# Designing a nanobody against ribosome-binding factor A

The target is ribosome-binding factor A from Candidatus Moranbacteria.

Target sequence: MRITKVNELLRKLLGEIMEREMSLKPGVFITIAKVDTSRDLRYTRMFISVFPEQEAHYVSETLKKELAKIQKHLYSKLHMKPMPKISFEIDKTAEEADKVEKILKELF

Starting nanobody, numbered sequentially along the chain: QVQLVESGGGLVQPGRSLRLSCAASGYDFSFNSMAWYRQAPGKQRELVASISFNGITNYADSVKGRFTISRDNGKNTVYLQMNSLKPEDTAVYYCNVRYIGYWGQGTQVTVSS

Modelled complex:
């Protein structure tokens, strides 16, 4: 399975798990901007966009508290070996960088 | 594969209405929250409205009372009813799957006399 397909699968599963597991205060929204998985499939990093941006610290603290539960839930849904260990970053610039890369690929 | 297709945008006069639609596929629509965002030229993308999988809605203050978000789980579609449109509502409107982070290509709404 190509790493691109693994990232797409993990993005969908992680998003669905966060929908069930996260409890954010009203008015705070997060969305996965990017998922990167190591070639050996042992590590996956999700990059998180926060709306509004001022809530980034609140979201970071909330994700730190919930990450173990998210990881455990992923175990129950994922049937691949090895199973990746999940980490996250709050990163506005990763979403912007991905958009620029996409535009450049379309031009060239 | 997640696909989101927005439609219903256009050019309208102030005070008029538009209804946006977002047809969704490739994920469990009934269990995921959906949102509408908008982006005007030179501005950051902003949340307009959201609807949870169990029907709880939230609105930006600038659209509260004028816009209504709804969903039809039978058609895998989320809607944005936009009434009493103002020139400041001019933007590209994007449909979004809250956590998964998929975005449609957007539909242009222009409110101009």

All structures here are computed models, and the binding outcomes are predictions drawn from them, not measurements.

## G26Y + R98H + Y102E

Problem: What is the predicted verdict on G26Y + R98H + Y102E?

Solution: Strongly unfavourable; predicted binding drops sharply, and the starting design remains the parent. In the parent, CDR1 Gly26 hydrogen-bonds through its backbone to target Lys12, and CDR3 Tyr102 grazes target Arg11. CDR3 Arg98 lies against target Phe29 and hydrogen-bonds to the target's Val28 backbone and Thr31. The variant has no reliable pose, so the damage cannot be traced to one mutation.

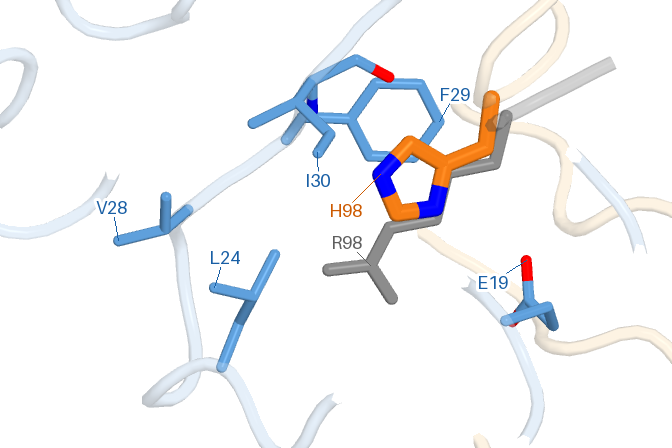
R98H near target Val28 and Phe29, with the old side chain gray, the new one orange and target residues blue. The close-ups each come from a single predicted structure, whose polar contacts are dashed; the text follows the consensus of the predictions, so the two can differ.

## Y99R + G101Q

Problem: Is the Y99R + G101Q variant predicted to bind more tightly than the parent?

Solution: No, far less tightly, and the parent stays. CDR3 Tyr99 nestles against target Gly15, Met18, Glu19, Met22 and Ile30, pairing backbones with target Ile32. The neighbouring Gly101 backbone hydrogen-bonds to target Arg11 and Thr31. Arginine brings charge to a largely nonpolar patch, and glutamine adds bulk at a close approach. Either could explain why no dependable complex emerges.

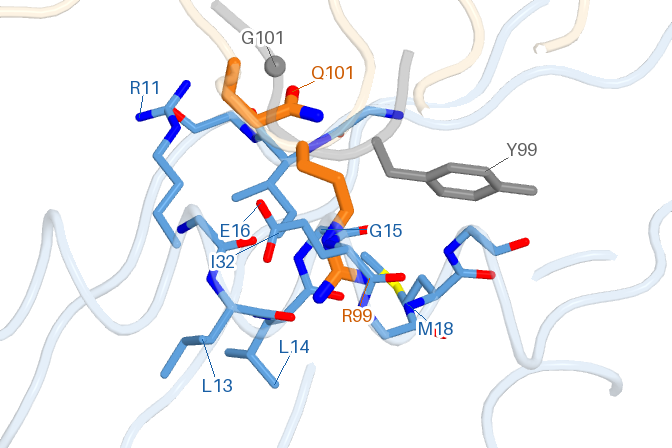
Y99R + G101Q laid onto the parent's pose, near target Arg11, Met18 and Thr31.

## Y99I

Problem: Does Y99I make a better or a worse binder in the model?

Solution: A much worse predicted binder, so Tyr99 stays. This mutation alone leaves the nanobody without a credible pose. Isoleucine is hydrophobic but short and branched, and probably cannot cover target Gly15, Met18 and Ile30 as the flat ring does.

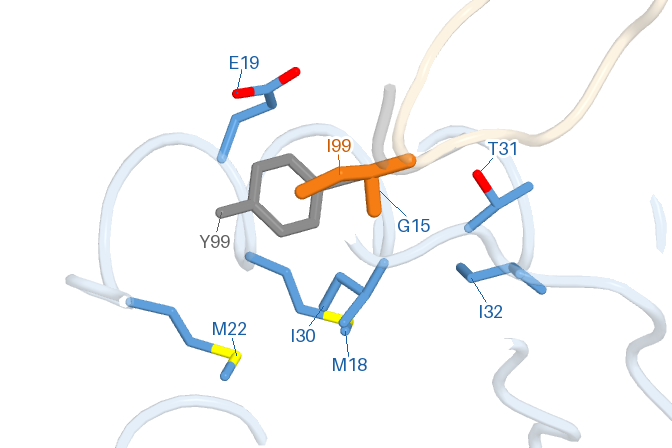
Y99I among target Gly15, Met18, Met22 and Ile30.

## N32H + Y99F + I100P

Problem: Does the N32H + Y99F + I100P variant gain or lose predicted affinity?

Solution: It loses a great deal and is dropped. In the parent, CDR1 Asn32 only brushes target Glu16 and Glu19. CDR3 Ile100 rests on target Lys12 and Gly15, its backbone bonded to target Arg11. Phenylalanine preserves the ring at 99, while proline constrains the backbone beside it. Proline is therefore a plausible culprit, but the variant gives no trustworthy pose to check.

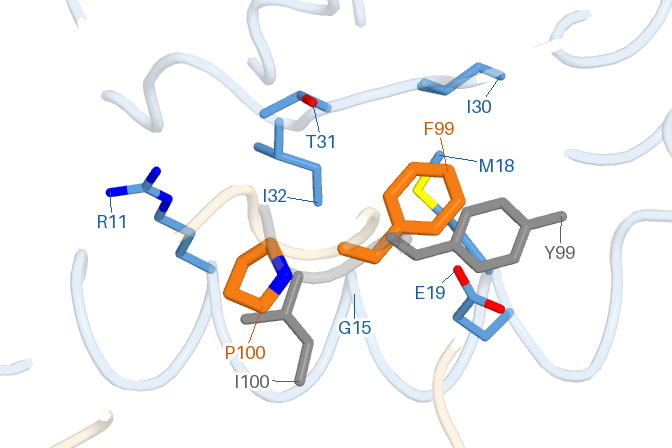
Y99F + I100P beside target Arg11, Gly15 and Met18.

## D28T + N32L + R98L

Problem: How does the prediction judge D28T + N32L + R98L?

Solution: Unfavourably; predicted binding goes down, and the parent stands. Binder position 28 makes no lasting contact as either residue, and Leu32 loses the light touch of Asn32. Leu98 merely grazes target Thr31, giving up arginine's hydrogen bonds and its packing on target Phe29.

Binder Tyr27 gains contact with target Lys12, but Phe31 leaves target Arg20, Ser33 loses its backbone bond to target Glu19, and Tyr99 leaves target Met22. Together, the mutations seem to loosen the interface well beyond their own positions.

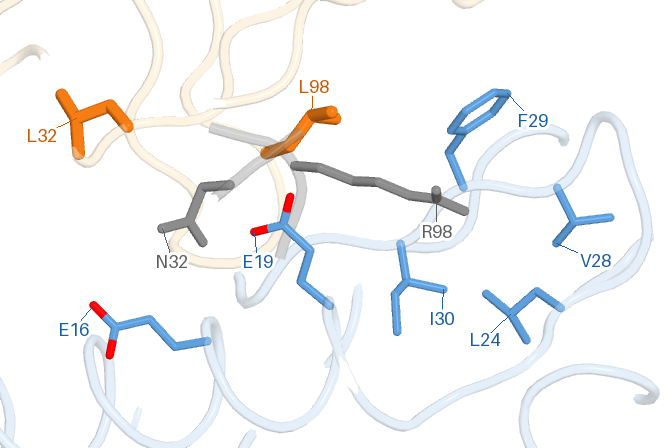
R98L + N32L near target Glu16, Glu19, Val28 and Phe29.

## S33I + Y99L

Problem: Should S33I + Y99L bind more tightly than the parent, according to the model?

Solution: No, predicted binding is far weaker, and neither mutation is kept. CDR1 Ser33 hydrogen-bonds to target Glu19 through both backbone and side chain. Isoleucine has no hydroxyl to offer that carboxylate, and leucine removes the ring at 99. Both changes may contribute to the lack of a settled pose.

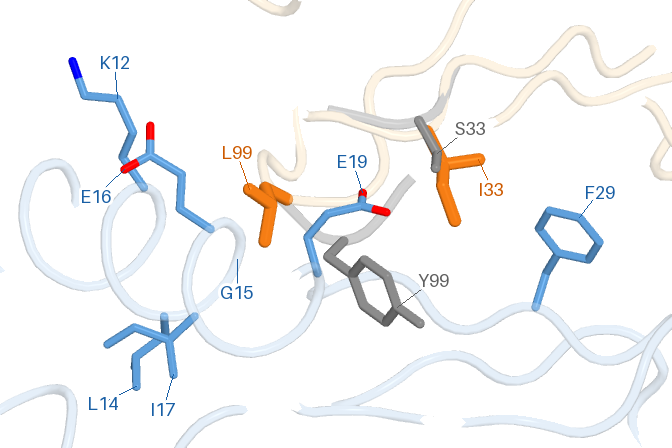
Y99L + S33I laid onto the parent's pose, near target Gly15, Glu19 and Phe29.

## F31Y + R98Q + Y99W

Problem: Is the nanobody predicted to be a better or a worse binder with F31Y + R98Q + Y99W?

Solution: A better binder, and this variant becomes the parent. In CDR1, the packing of Phe31 on target Arg20 gives way to a backbone hydrogen bond from Tyr31. Gln98 keeps the backbone bond to target Thr31 but drops arginine's other contacts. Trp99 retains all of tyrosine's partners, and its broader ring may fill the patch around target Met18 and Ile30 more fully.

Elsewhere, binder Gln44 meets target Glu53 and Tyr102 settles on target Arg11, while Ser33 loses its backbone bond to target Glu19 and Ser50 eases off target Phe29. No single mutation can claim the gain.

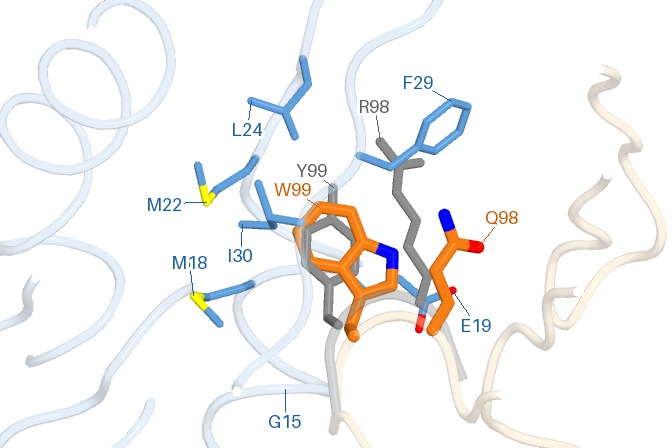
Y99W + R98Q with target Gly15, Met18, Met22, Phe29 and Ile30.

## I100L

Problem: Is I100L expected to gain or lose affinity?

Solution: It gains predicted affinity, and Leu100 joins the parent. Like isoleucine, leucine sits on target Lys12 and Gly15 and bonds through its backbone to target Arg11, though it no longer packs against that arginine. The contacts alone do not explain the gain. Moving the branch one carbon away from the backbone may give an easier fit against the target helix.

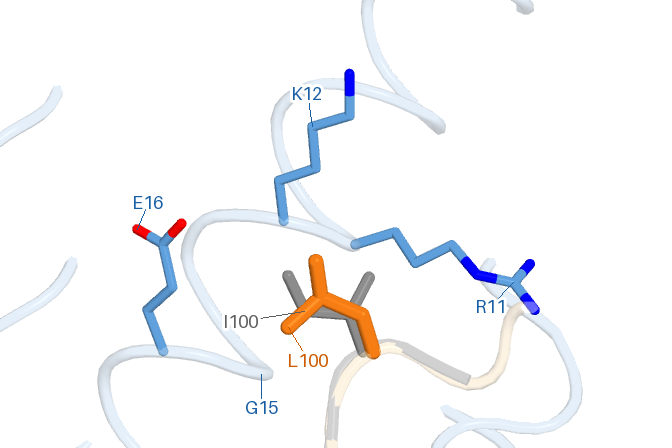
I100L against target Arg11, Lys12 and Gly15.

## S50H + L100Y

Problem: What verdict does the model give S50H + L100Y?

Solution: Strongly unfavourable; predicted binding falls steeply, and the parent is unchanged. CDR2 His50 packs against target Phe29, which serine only skims, and Tyr100 keeps leucine's partners. Binder Gln98 even gains contact with target Phe29 and a hydrogen bond to the target's Ile30 backbone. These additions do not account for the loss, although either new ring could be an awkward fit.

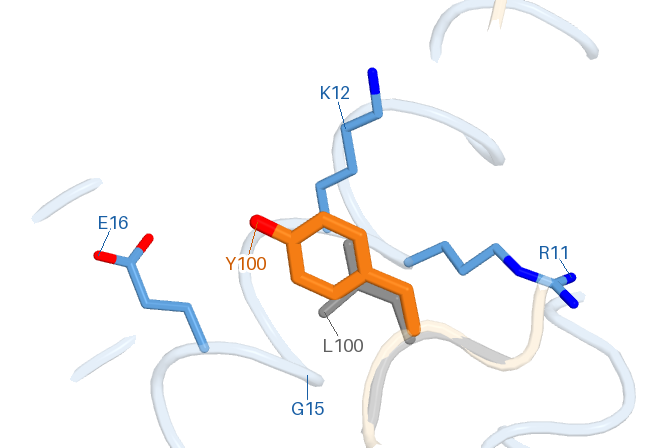
L100Y beside target Arg11, Lys12, Gly15 and Glu16.

## L100P

Problem: Does the L100P variant bind more tightly than the parent in the prediction?

Solution: No, far less tightly, so Leu100 stays. Proline alone is enough to leave the pose unresolved. Its ring probably distorts the CDR3 backbone that bonds to target Arg11 and Ile32, and it lacks leucine's reach over target Lys12 and Gly15.

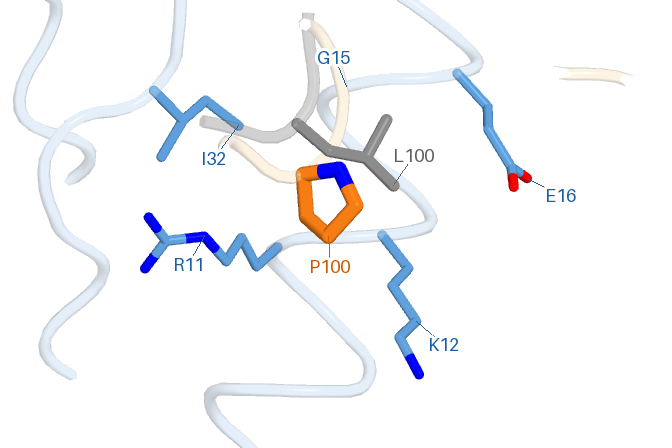
L100P laid onto the parent's pose, near target Arg11, Lys12, Gly15 and Ile32.

## Y27M + G101A

Problem: Would Y27M + G101A give a better or a worse predicted binder?

Solution: A far worse one, which is set aside with no convincing pose. CDR1 Tyr27 has only a glancing contact with target Lys12, whereas the Gly101 backbone bonds to target Arg11 and Thr31. Even a methyl group may crowd that spot or disfavour the backbone shape. Tyr27 could also be supporting its own loop, so the cause remains open.

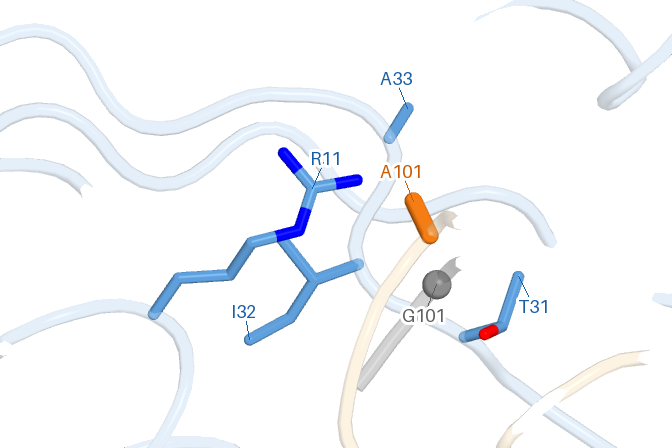
G101A laid onto the parent's pose, near target Arg11 and Thr31.

## F53Y + N58Y

Problem: Does predicted affinity rise or fall with F53Y + N58Y?

Solution: It rises, and both CDR2 mutations pass into the parent. Tyr53 lies against target Glu19 and Arg20 as phenylalanine does, adding a hydroxyl suited to those polar surroundings. Tyr58 keeps asparagine's contact with target Phe29 and extends to target Gly27. That wider coverage may explain the gain, but neither mutation is tested alone.

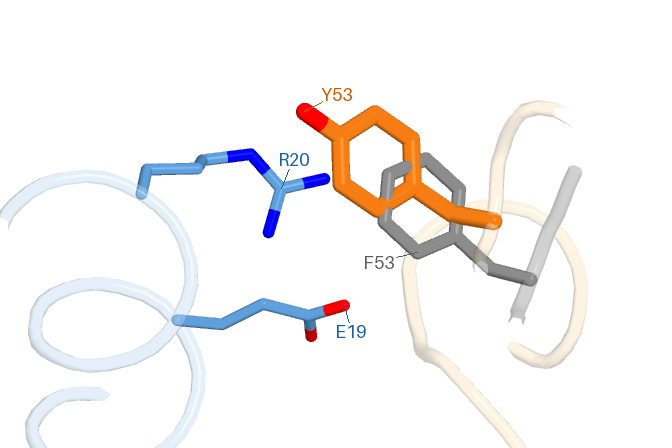
F53Y next to target Glu19 and Arg20.

## Y27W + Y31F

Problem: What is the computed verdict on Y27W + Y31F?

Solution: Strongly unfavourable; predicted binding plunges, and the parent is retained. In this parent, Tyr31 packs against target Glu16 and Arg20 and hydrogen-bonds to the arginine through both backbone and side chain. Phenylalanine removes the hydroxyl, while tryptophan enlarges binder position 27 beside target Lys12. The variant cannot be placed reliably. Since the starting design does adopt a pose with Phe31, the missing hydroxyl may not be the whole explanation.

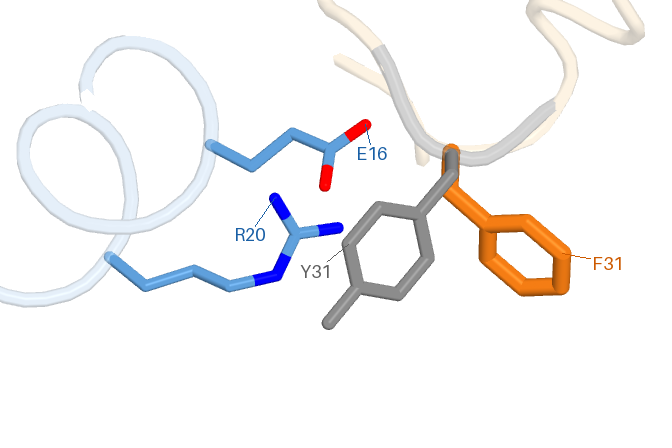
Y31F laid onto the parent's pose, beside target Glu16 and Arg20.

## Y31W + G101M + Y102W

Problem: Is tighter binding predicted for Y31W + G101M + Y102W than for the parent?

Solution: No, much weaker binding, and the variant is discarded. The parent's Tyr102 hydrogen-bonds to target Glu8 and packs along target Glu8, Arg11 and Lys12. The two tryptophans replace tyrosines whose hydroxyls suit charged partners, and methionine puts a long side chain at binder position 101. Any of these could explain why no clear pose forms.

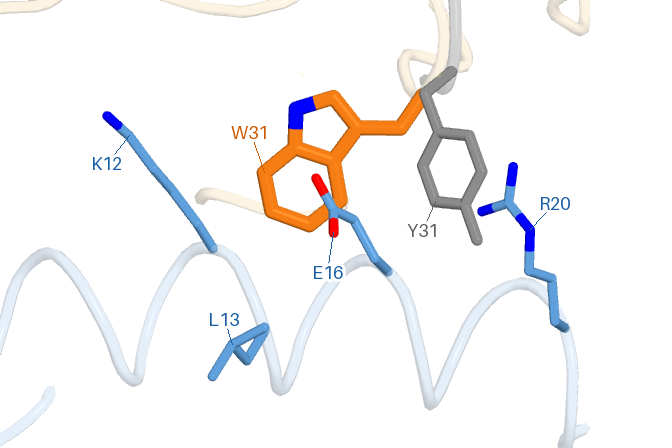
Y31W laid onto the parent's pose, near target Lys12, Glu16 and Arg20.

## S33Y + Q98F + G101I

Problem: Does the model rate S33Y + Q98F + G101I a better or a worse binder?

Solution: A much worse binder, so the parent stays. There, Ser33 bonds to target Glu19, Gln98 touches target Phe29 and Thr31, and Gly101 bonds to target Arg11 and Thr31. Every replacement is bulkier, so crowding is a reasonable guess, though the variant offers no firm pose to confirm it.

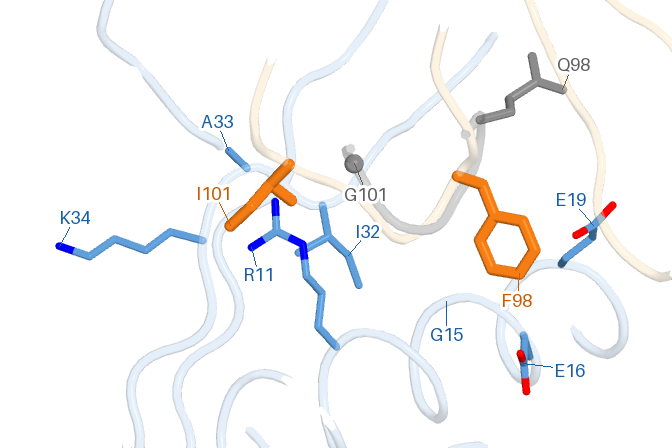
Q98F + G101I laid onto the parent's pose, near target Arg11, Glu19 and Ile32.

## L100F

Problem: Does the L100F variant gain or lose affinity in the model?

Solution: It loses much of its predicted affinity, and Leu100 is kept. Phe100 preserves leucine's contacts and also reaches target Glu16, while binder Asn32 loses its hydrogen bond to that same glutamate. The ring may intrude on this polar pairing. Together with the Tyr100 variant, this suggests that an aromatic side chain is too large here.

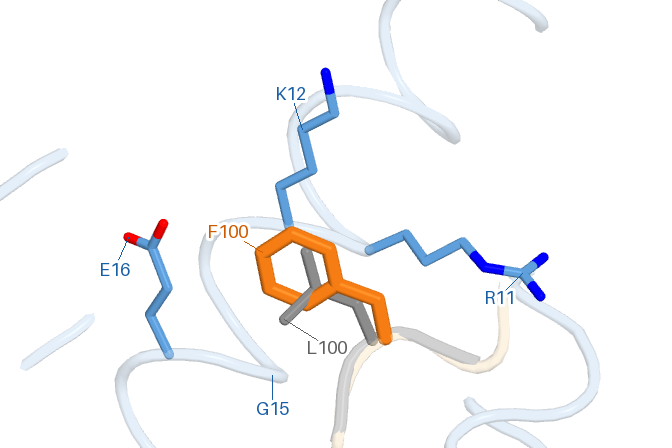
L100F against target Arg11, Lys12, Gly15 and Glu16.

## The final design

The best design carries F31Y + F53Y + N58Y + R98Q + Y99W + I100L. It is predicted to bind far better than the starting nanobody, with a confidently modelled interface.

Final sequence: QVQLVESGGGLVQPGRSLRLSCAASGYDFSYNSMAWYRQAPGKQRELVASISYNGITYYADSVKGRFTISRDNGKNTVYLQMNSLKPEDTAVYYCNVQWLGYWGQGTQVTVSS

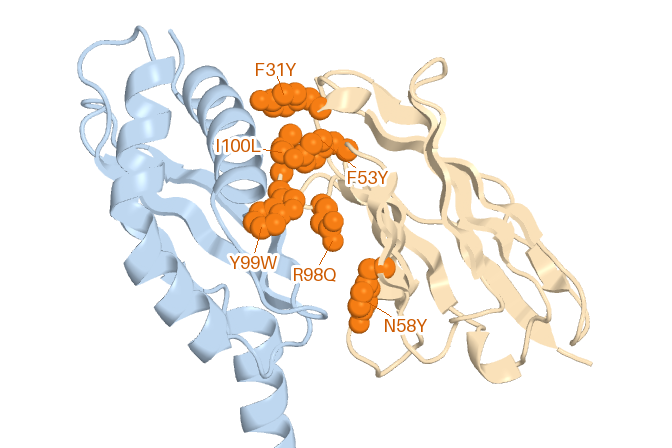
The final complex, with the target pale blue, the binder pale orange and the side chains that differ from the start as orange spheres.

## What this target wants from a binder

The predictions favour an interface centred on CDR3. Position 99 suits a large aromatic side chain, with the final tryptophan covering target Gly15, Met18, Glu19, Met22, Leu24 and Ile30. Position 100 suits a medium aliphatic one, with leucine preferred to isoleucine. Backbone hydrogen bonds run from binder positions 98 to 101 to target Arg11, Thr31 and Ile32. Glycine looks safest at 101, although every replacement there comes with other mutations.

Around this core, the favoured design meets the charged target helix with polar groups and tyrosine rings. Binder Tyr31 and Tyr53 lie on target Arg20, Asn32 bonds to target Glu16, Ser33 to target Glu19, and Tyr102 to target Glu8. Binder Leu47, Tyr58 and Gln98 cover target Phe29, while framework Tyr37, Arg45 and Trp103 pack against target Phe51.

The clearest things to avoid are isoleucine at 99 and proline or phenylalanine at 100. Combined mutations also argue, less directly, against other non-aromatic residues at 99, any side chain at 101, bulk at 33, and removing the hydroxyls at 31 and 102.